Designing a nanobody against a Rhodopirellula DUF3750 domain-containing protein

Target sequence: MSQQCETETIVDLWSARIPGLGRFAEHHWLVVCRETNADRWEVWQTPSESVASWGHLHRNLMRPSSGVGNGPGRIIQRWTGDDAVYLACRIESSPTAYPWHDRYRVYPGPNSNTFVQWVLGPLYTLGWRGFGRRYANSTRLAKAWANHDMHGRTACAVFDVENLSSVPRGV

Starting nanobody, numbered sequentially along the chain: EVQLVESGGGLVQPGGSLRLSCAASGGTISTEILGWFRQAPGKEREFVAAIFPALDKTAYADSVKGRFTISADNSKNTAYLQMNSLKPEDTAVYYCAKFNMPTWSDWGQGTLVTVSS

In silico complex, binder last:
């Protein structure tokens, strides 16, 4: 699809308006593209749909651009460079790191938008149509995010430690 | 798993009114998003109305705004669609569903509404 991700990692944030609810509800998902391979990651109410499902978390249940019944999705943010590498690492470690892949509730969460906001952390805040995003900011999630960010960045920055003394960043 | 059962459909003259009911069992509706869809013969199923009781929000298709009102009674675990000023174009099977992001699910069996003189 994109020739750009042949030589670099790209992470796209996608959004689609919910059929009937588009005035106040959107579903979000993330697409990691590298070496011309695009992987779609999202949380879905229905668990365990495929071998690439970890509870409600799914990889590649739908094509990257497929909407949710109200036309195709749209890209609302793109990352390249170090931010894309960091986000791709968080996304691809989410089968073990995401706290709620076995729990799902549309309101107040955790839901599909909770997952996306959990991945994005401080790099991007979902708009108000992202119901469940605020669940990512709960006290338990805030503590999990802080711990994961510290250790995840260290783990995900595997080849670029030249600017540090090889000591992971502390709290 | 929630089960939804529609009722209240029937034959009505243009300009008339009907109230559809969507009774839920196997779960409560107070924190759910419920919606009504309709499907006329030979057409795709289309959105009619939705209610999100926890946020006091409703949504309507443009074709029914001002004529249809969706509401919920949490004590009866039931959502309602009040349909006024009915037109022949409103003839369809009406379905209730629960929104389980990112899809609508738990569809009822449907109730037929026929608007004709």
């Amino acid at each position: 699809m994109s020739q750009q991700c042949e030589t670099e990692t790209i992470v796209d944030l996608w959004s689609a308006r919910i059929p009937g609810l588009g005035r106040f509800a959107e579903h979000h998902w993330l697409v990691v593209c590298r070496e011309t391979n695009a992987d779609r990651w999202e949380v879905w109410q229905t668990p365990s749909e495929s071998v690439a499902s970890w509870g409600h978390l799914h990889r590649n249940l739908m094509r990257p651009s497929s909407g949710v019944g109200n036309g195709p999705g749209r890209i609302i943010q793109r990352w390249t460079g170090d931010d894309a590498v960091y986000l791709a690492c968080r996304i691809e470690s989410s089968p073990t790191a995401y706290p709620w892949h076995d729990r799902y509730r549309v309101y107040p969460g955790p839901n599909s938008n909770t997952f996306v906001q959990w991945v994005l952390g401080p790099l991007y805040t979902l708009g108000w149509r992202g119901f469940g995003r605020r669940y990512a900011n709960s006290t338990r999630l805030a503590k999990a995010w802080a711990n994961h960010d510290m250790h995840g960045r260290t783990a995900c920055a595997v080849f670029d430690v030249e600017n540090l003394s090889s000591v992971p960043r502390g709290v | 798993e929630v089960q939804l059962v529609e009722s209240g459909g029937g034959l009505v003259q243009p300009g008339g009114s009907l109230r559809l009911s969507c009774a839920a069992s196997g779960g409560t509706i107070s924190t759910e998003i419920l919606g009504w869809f309709r499907q006329a013969p030979g057409k795709e199923r289309e959105f009619v109305a939705a209610i999100f009781p926890a946020l006091d929000k409703t949504a309507y298709a443009d074709s029914v705004k001002g004529r249809f009102t969706i509401s919920a009674d949490n004590s009866k675990n039931t959502a309602y669609l009040q349909m006024n000023s009915l037109k022949p174009e409103d003839t369809a099977v009406y379905y209730c569903a629960k929104f389980n992001m990112p899809t609508w699910s738990d569809w009822g069996q449907g109730t037929l509404v026929t608007v004709s003189s």

Every structure and binding effect described here comes from computation, not measurement.

1. What happens with A59G+P102R+T103N? The binder's Ala59 touches target Phe24, Pro102 rests against target His27, Trp44 and Val68, and Thr103 grazes Trp44. Result: The design comes out behind in the prediction, so the starting nanobody remains the working design. Arg102 forms a salt bridge with target Glu42 but nears the like-charged Arg40 and gives up His27 and Val68. Gly59 and Asn103 touch little, so lost packing may outweigh the new charge pair.

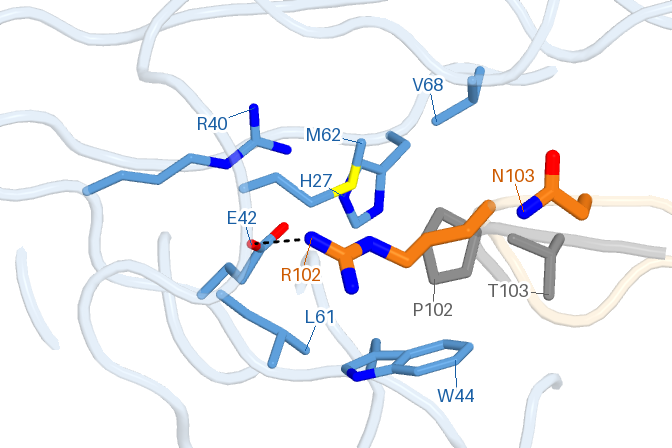
P102R+T103N near target His27, Arg40, Glu42 and Trp44, with old side chains gray, new ones orange and target residues blue. Dashes in these pictures mark polar contacts in a single prediction; the text goes by what most predictions agree on, which may be fewer bonds.

2. How does A50S+N100Y+M101I fare? The binder's Ala50 touches target Leu21 and Asn100 touches Gln45, while Met101 meets His27 and Ser112 and shares a backbone hydrogen bond with Gln45. Result: Predicted affinity decreases sharply, and the mutations are dropped. No reliable binding arrangement emerges, so the loss cannot be traced to any one of them.

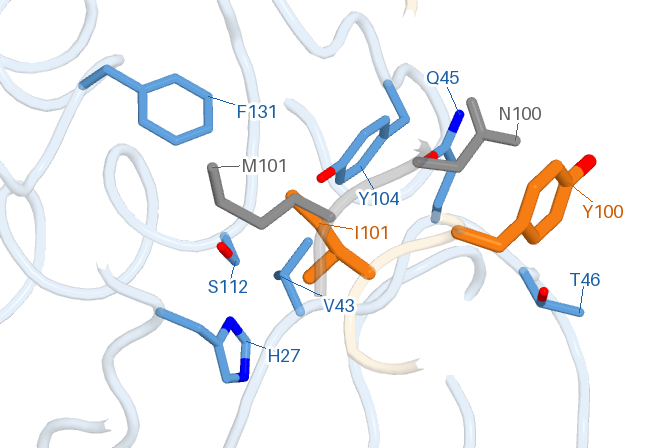
M101I+N100Y near target His27, Gln45 and Ser112.

3. What does I33F+L55K do? The binder's Ile33 lies against target Leu21 and Val106, and Leu55 against Tyr107 and Phe131. Result: Predicted affinity is about the same, and the working design stands. Phe33 adds target Phe131 and Lys55 hydrogen-bonds to Tyr107, but Phe131 slips from position 55 and other CDR2 contacts fade. Gains and losses may cancel.

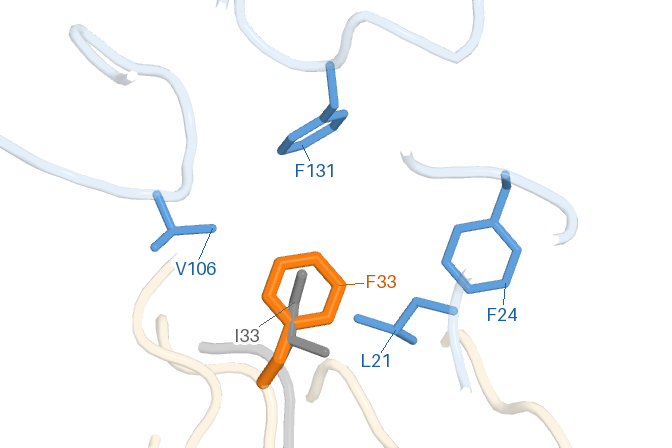
I33F near target Leu21, Phe24, Val106 and Phe131.

4. What about L55H+M101W? The binder's Leu55 touches target Tyr107 and Phe131, and Met101, in CDR3, touches His27, Ser112 and Gln45. Result: This design is predicted to bind far more tightly and becomes the working design. Trp101 fits among target Ile18, Ala25, His27, Tyr104, Val106 and Ser112, hydrogen-bonds to His27 and Ser112, and holds Gln45 through its backbone. His55 retains only Tyr107. The broad indole ring probably fills its pocket better, though this pair does not separate the two effects.

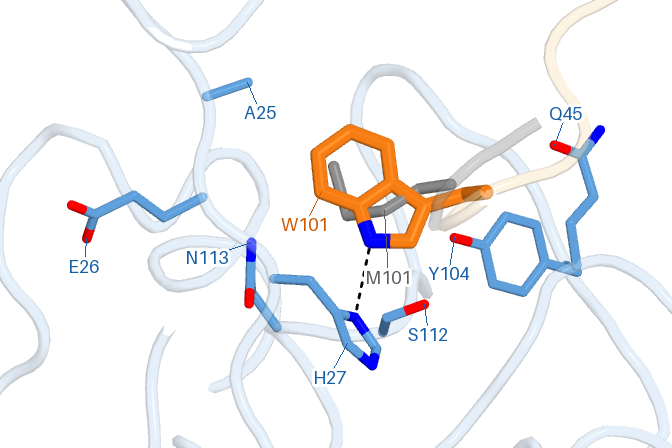
M101W near target Ala25, His27, Gln45, Tyr104 and Ser112.

5. How does W101F compare? The binder's Trp101 both fills the pocket around target His27 and forms hydrogen bonds within it. Result: The mutation is computed to be unfavorable, and Trp101 stays. Phe101 keeps the backbone bonds to target Gln45 but loses Ile18, Ala25, Val106 and the hydrogen bonds to His27 and Ser112. Tryptophan's size and ring NH may both matter.

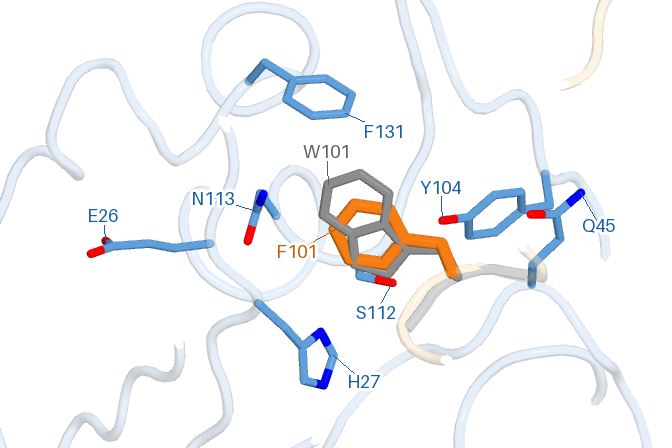
W101F near target His27, Gln45, Tyr104 and Ser112.

6. What does I33F do alone? In the working design, binder Ile33 of CDR1 only brushes target Val106. Result: The prediction is essentially unchanged, and Ile33 remains. Phe33 reaches target Leu21 and Val106, but binder Trp101 loses Ala25 and Val106, suggesting a trade of contacts.

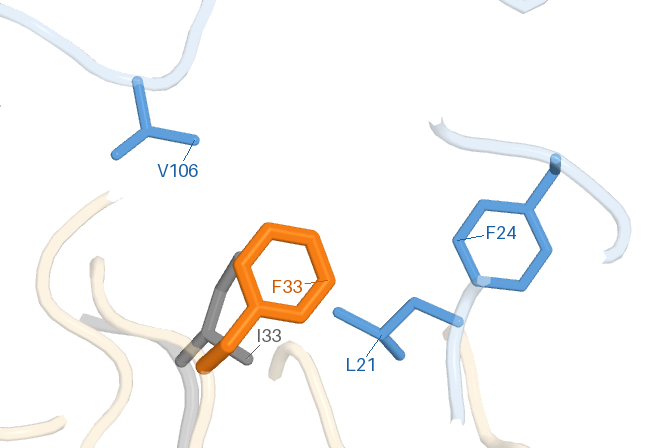
I33F near target Leu21, Phe24 and Val106.

7. What follows from F99M? The binder's Phe99, in CDR3, sits against target Ile18 and Leu21. Result: Predicted affinity increases, and Met99 joins the working design. It only skims target Ile18, Leu21 and Gln45. Elsewhere, binder Glu32 gains a hydrogen bond to Gln45 and Ala59 meets Phe24, while Trp101 loses Ser112. These contacts do not clearly explain the gain, although a flexible side chain may let its neighbors settle.

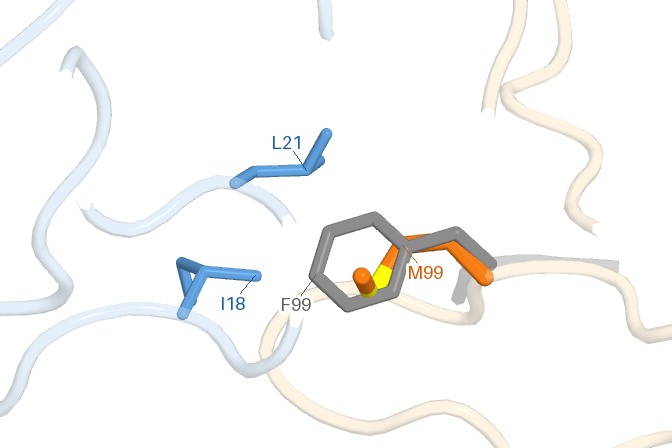
F99M near target Ile18 and Leu21.

8. Where does H55T+P102T+W104F lead? The binder's His55 touches target Tyr107, and Pro102 touches His27, Trp44 and Val68. Binder Trp104 lies on Leu21 and hydrogen-bonds to the backbone of Pro19. Result: The design falls far behind in the prediction and is set aside, with no dependable model of the complex. Losing proline's rigidity or tryptophan's hydrogen bond could contribute, but neither is isolated.

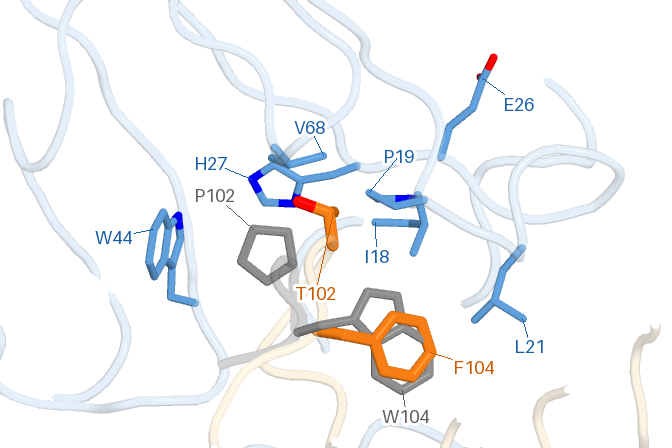
P102T+W104F laid onto the earlier design's pose, near target Pro19, Leu21, His27 and Trp44.

9. What is the effect of H55L+K57F+T103F? The binder's His55 touches target Tyr107, Lys57 has no lasting partner, and Thr103 touches Trp44. Result: The combination is expected to enhance affinity, and all three mutations enter the working design. The restored Leu55 keeps target Tyr107, Phe57 meets Phe24, and Phe103 spreads across Trp44, Met62 and Val68. Covering more nonpolar surface is the likely benefit, though the share of each mutation is unknown.

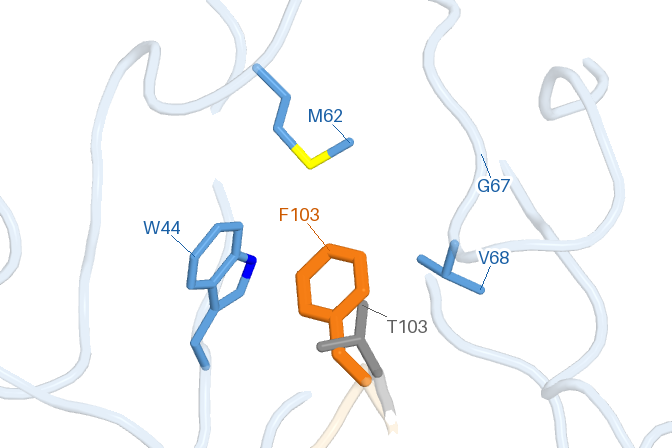
T103F near target Trp44, Met62, Gly67 and Val68.

10. How does I33L+A50R+P102S turn out? The binder's Ile33 touches target Val106, Ala50 grazes Leu21, and Pro102 rests on His27, Trp44 and Val68. Result: This design is predicted to bind far more weakly and is discarded. Its placement on the target is too uncertain to read contacts from. A bulky charge beside target Leu21 and the loss of proline are both plausible causes.

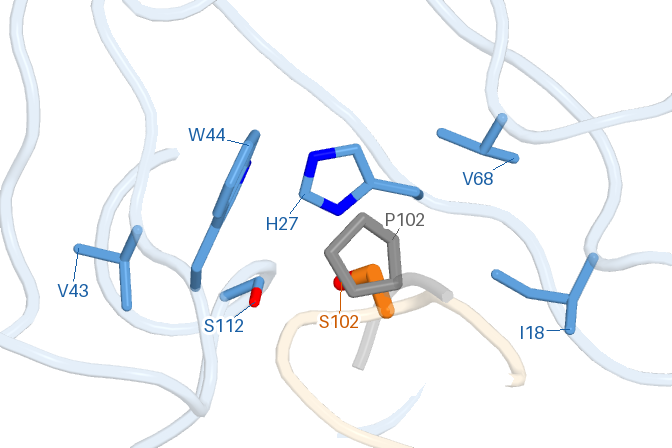
P102S laid onto the earlier design's pose, near target His27, Trp44 and Val68.

11. What does W101R change? The binder's Trp101 contacts target Ile18, Ala25, His27 and Tyr104, with hydrogen bonds to His27 and Gln45. Result: The mutation is expected to reduce affinity, so Trp101 is kept. Arg101 preserves the bonds to target Gln45 and adds one to the backbone of Glu26, but the ring's packing disappears. Hydrogen bonding alone seems insufficient in this pocket.

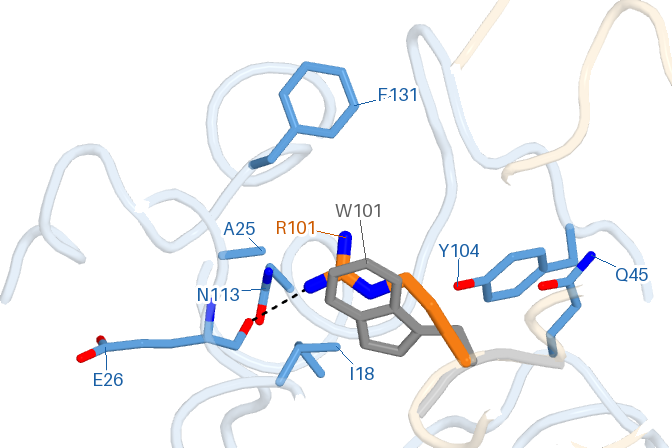
W101R near target Ile18, Ala25, Glu26, Gln45 and Tyr104.

12. Does F52Y make a difference? The binder's Phe52, in CDR2, leans on target Val106 and Tyr107. Result: The two designs come out about level in the prediction, and Phe52 stays. Tyr52 keeps the same partners, and its hydroxyl apparently finds no hydrogen bond to the target.

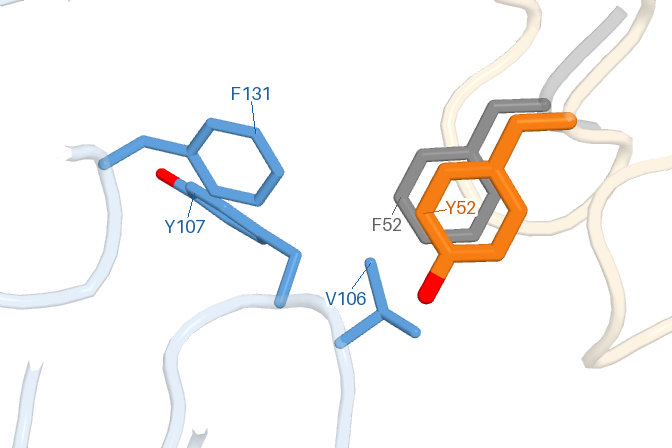
F52Y near target Val106, Tyr107 and Phe131.

13. What comes of F103L? The binder's Phe103 covers target Trp44, Met62 and Val68. Result: The mutation is computed to be roughly neutral and is not adopted. Leu103 loses target Met62 but holds Trp44 and Val68, suggesting that this patch accepts a sizable nonpolar side chain with or without a ring.

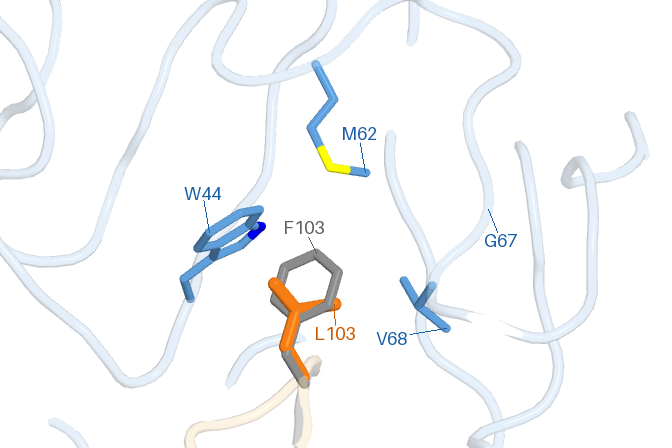
F103L near target Trp44, Met62, Gly67 and Val68.

14. And A59V? The binder's Ala59, in CDR2, touches target Phe24. Result: Predicted affinity hardly moves, and Ala59 remains. Val59 reaches target Leu21 as well as Phe24, so there seems to be room for a little more bulk, but no reward for it.

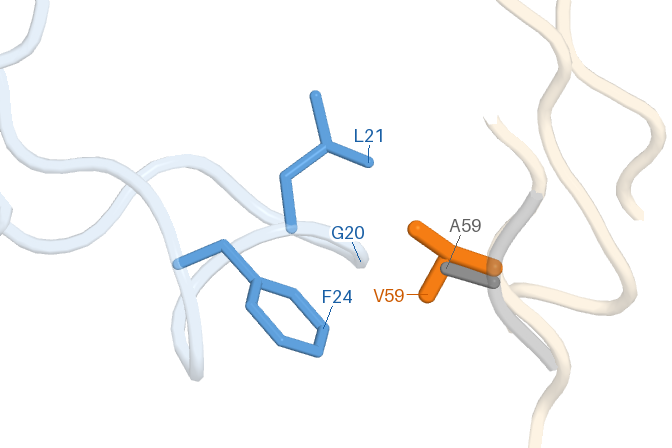
A59V near target Gly20, Leu21 and Phe24.

15. What does P102E do? The binder's Pro102 nestles against target His27, Trp44 and Val68. Result: Predicted affinity decreases steeply, no credible binding arrangement is found, and Pro102 stays. This single mutation shows that the position itself is sensitive. Proline probably both shapes CDR3 and suits the largely nonpolar surface, which would fit the setbacks in designs carrying arginine, threonine or serine here.

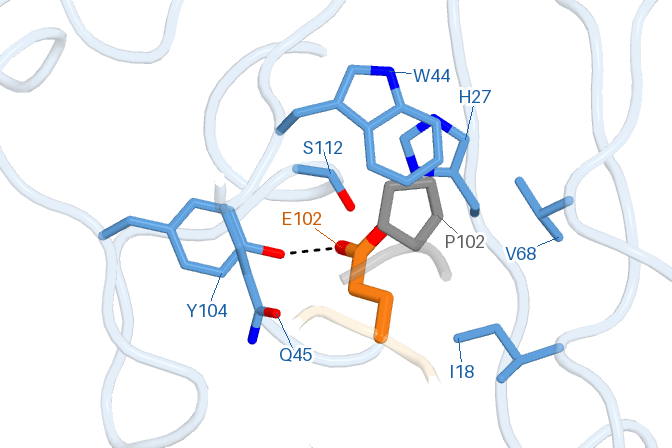
P102E near target His27, Trp44, Gln45 and Val68.

The best overall is design 9, which carries K57F+F99M+M101W+T103F relative to the start and is predicted to bind far more tightly.

Final sequence: EVQLVESGGGLVQPGGSLRLSCAASGGTISTEILGWFRQAPGKEREFVAAIFPALDFTAYADSVKGRFTISADNSKNTAYLQMNSLKPEDTAVYYCAKMNWPFWSDWGQGTLVTVSS

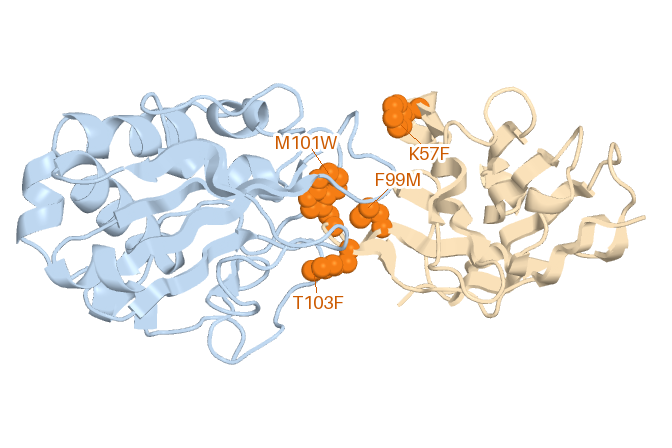
The whole final complex, with the target pale blue, the binder pale orange and side chains that differ from the start as orange spheres.

For this target, the predictions favor an interface centered on CDR3. Binder position 101 does best with tryptophan, filling the pocket of target Ile18, Ala25, His27 and Tyr104 while its backbone bonds to Gln45. Position 102 favors proline, and 103 takes phenylalanine or leucine against target Trp44 and Val68. Methionine is preferred to phenylalanine at 99. Binder Trp104 holds target Pro19 and Leu21, though it is never varied alone.

Around this core, the models place an aromatic binder residue at 52 and leucine at 55 against target Tyr107, with Phe57 and a small nonpolar residue at 59 against Phe24. Binder Glu32 and Asp62 add polar links to target Gln45 and Arg23. Extra bulk at binder positions 33 and 59 brings no predicted gain. The predictions argue against a smaller ring or arginine at 101 and, most strongly, against trading Pro102 for a polar or charged residue.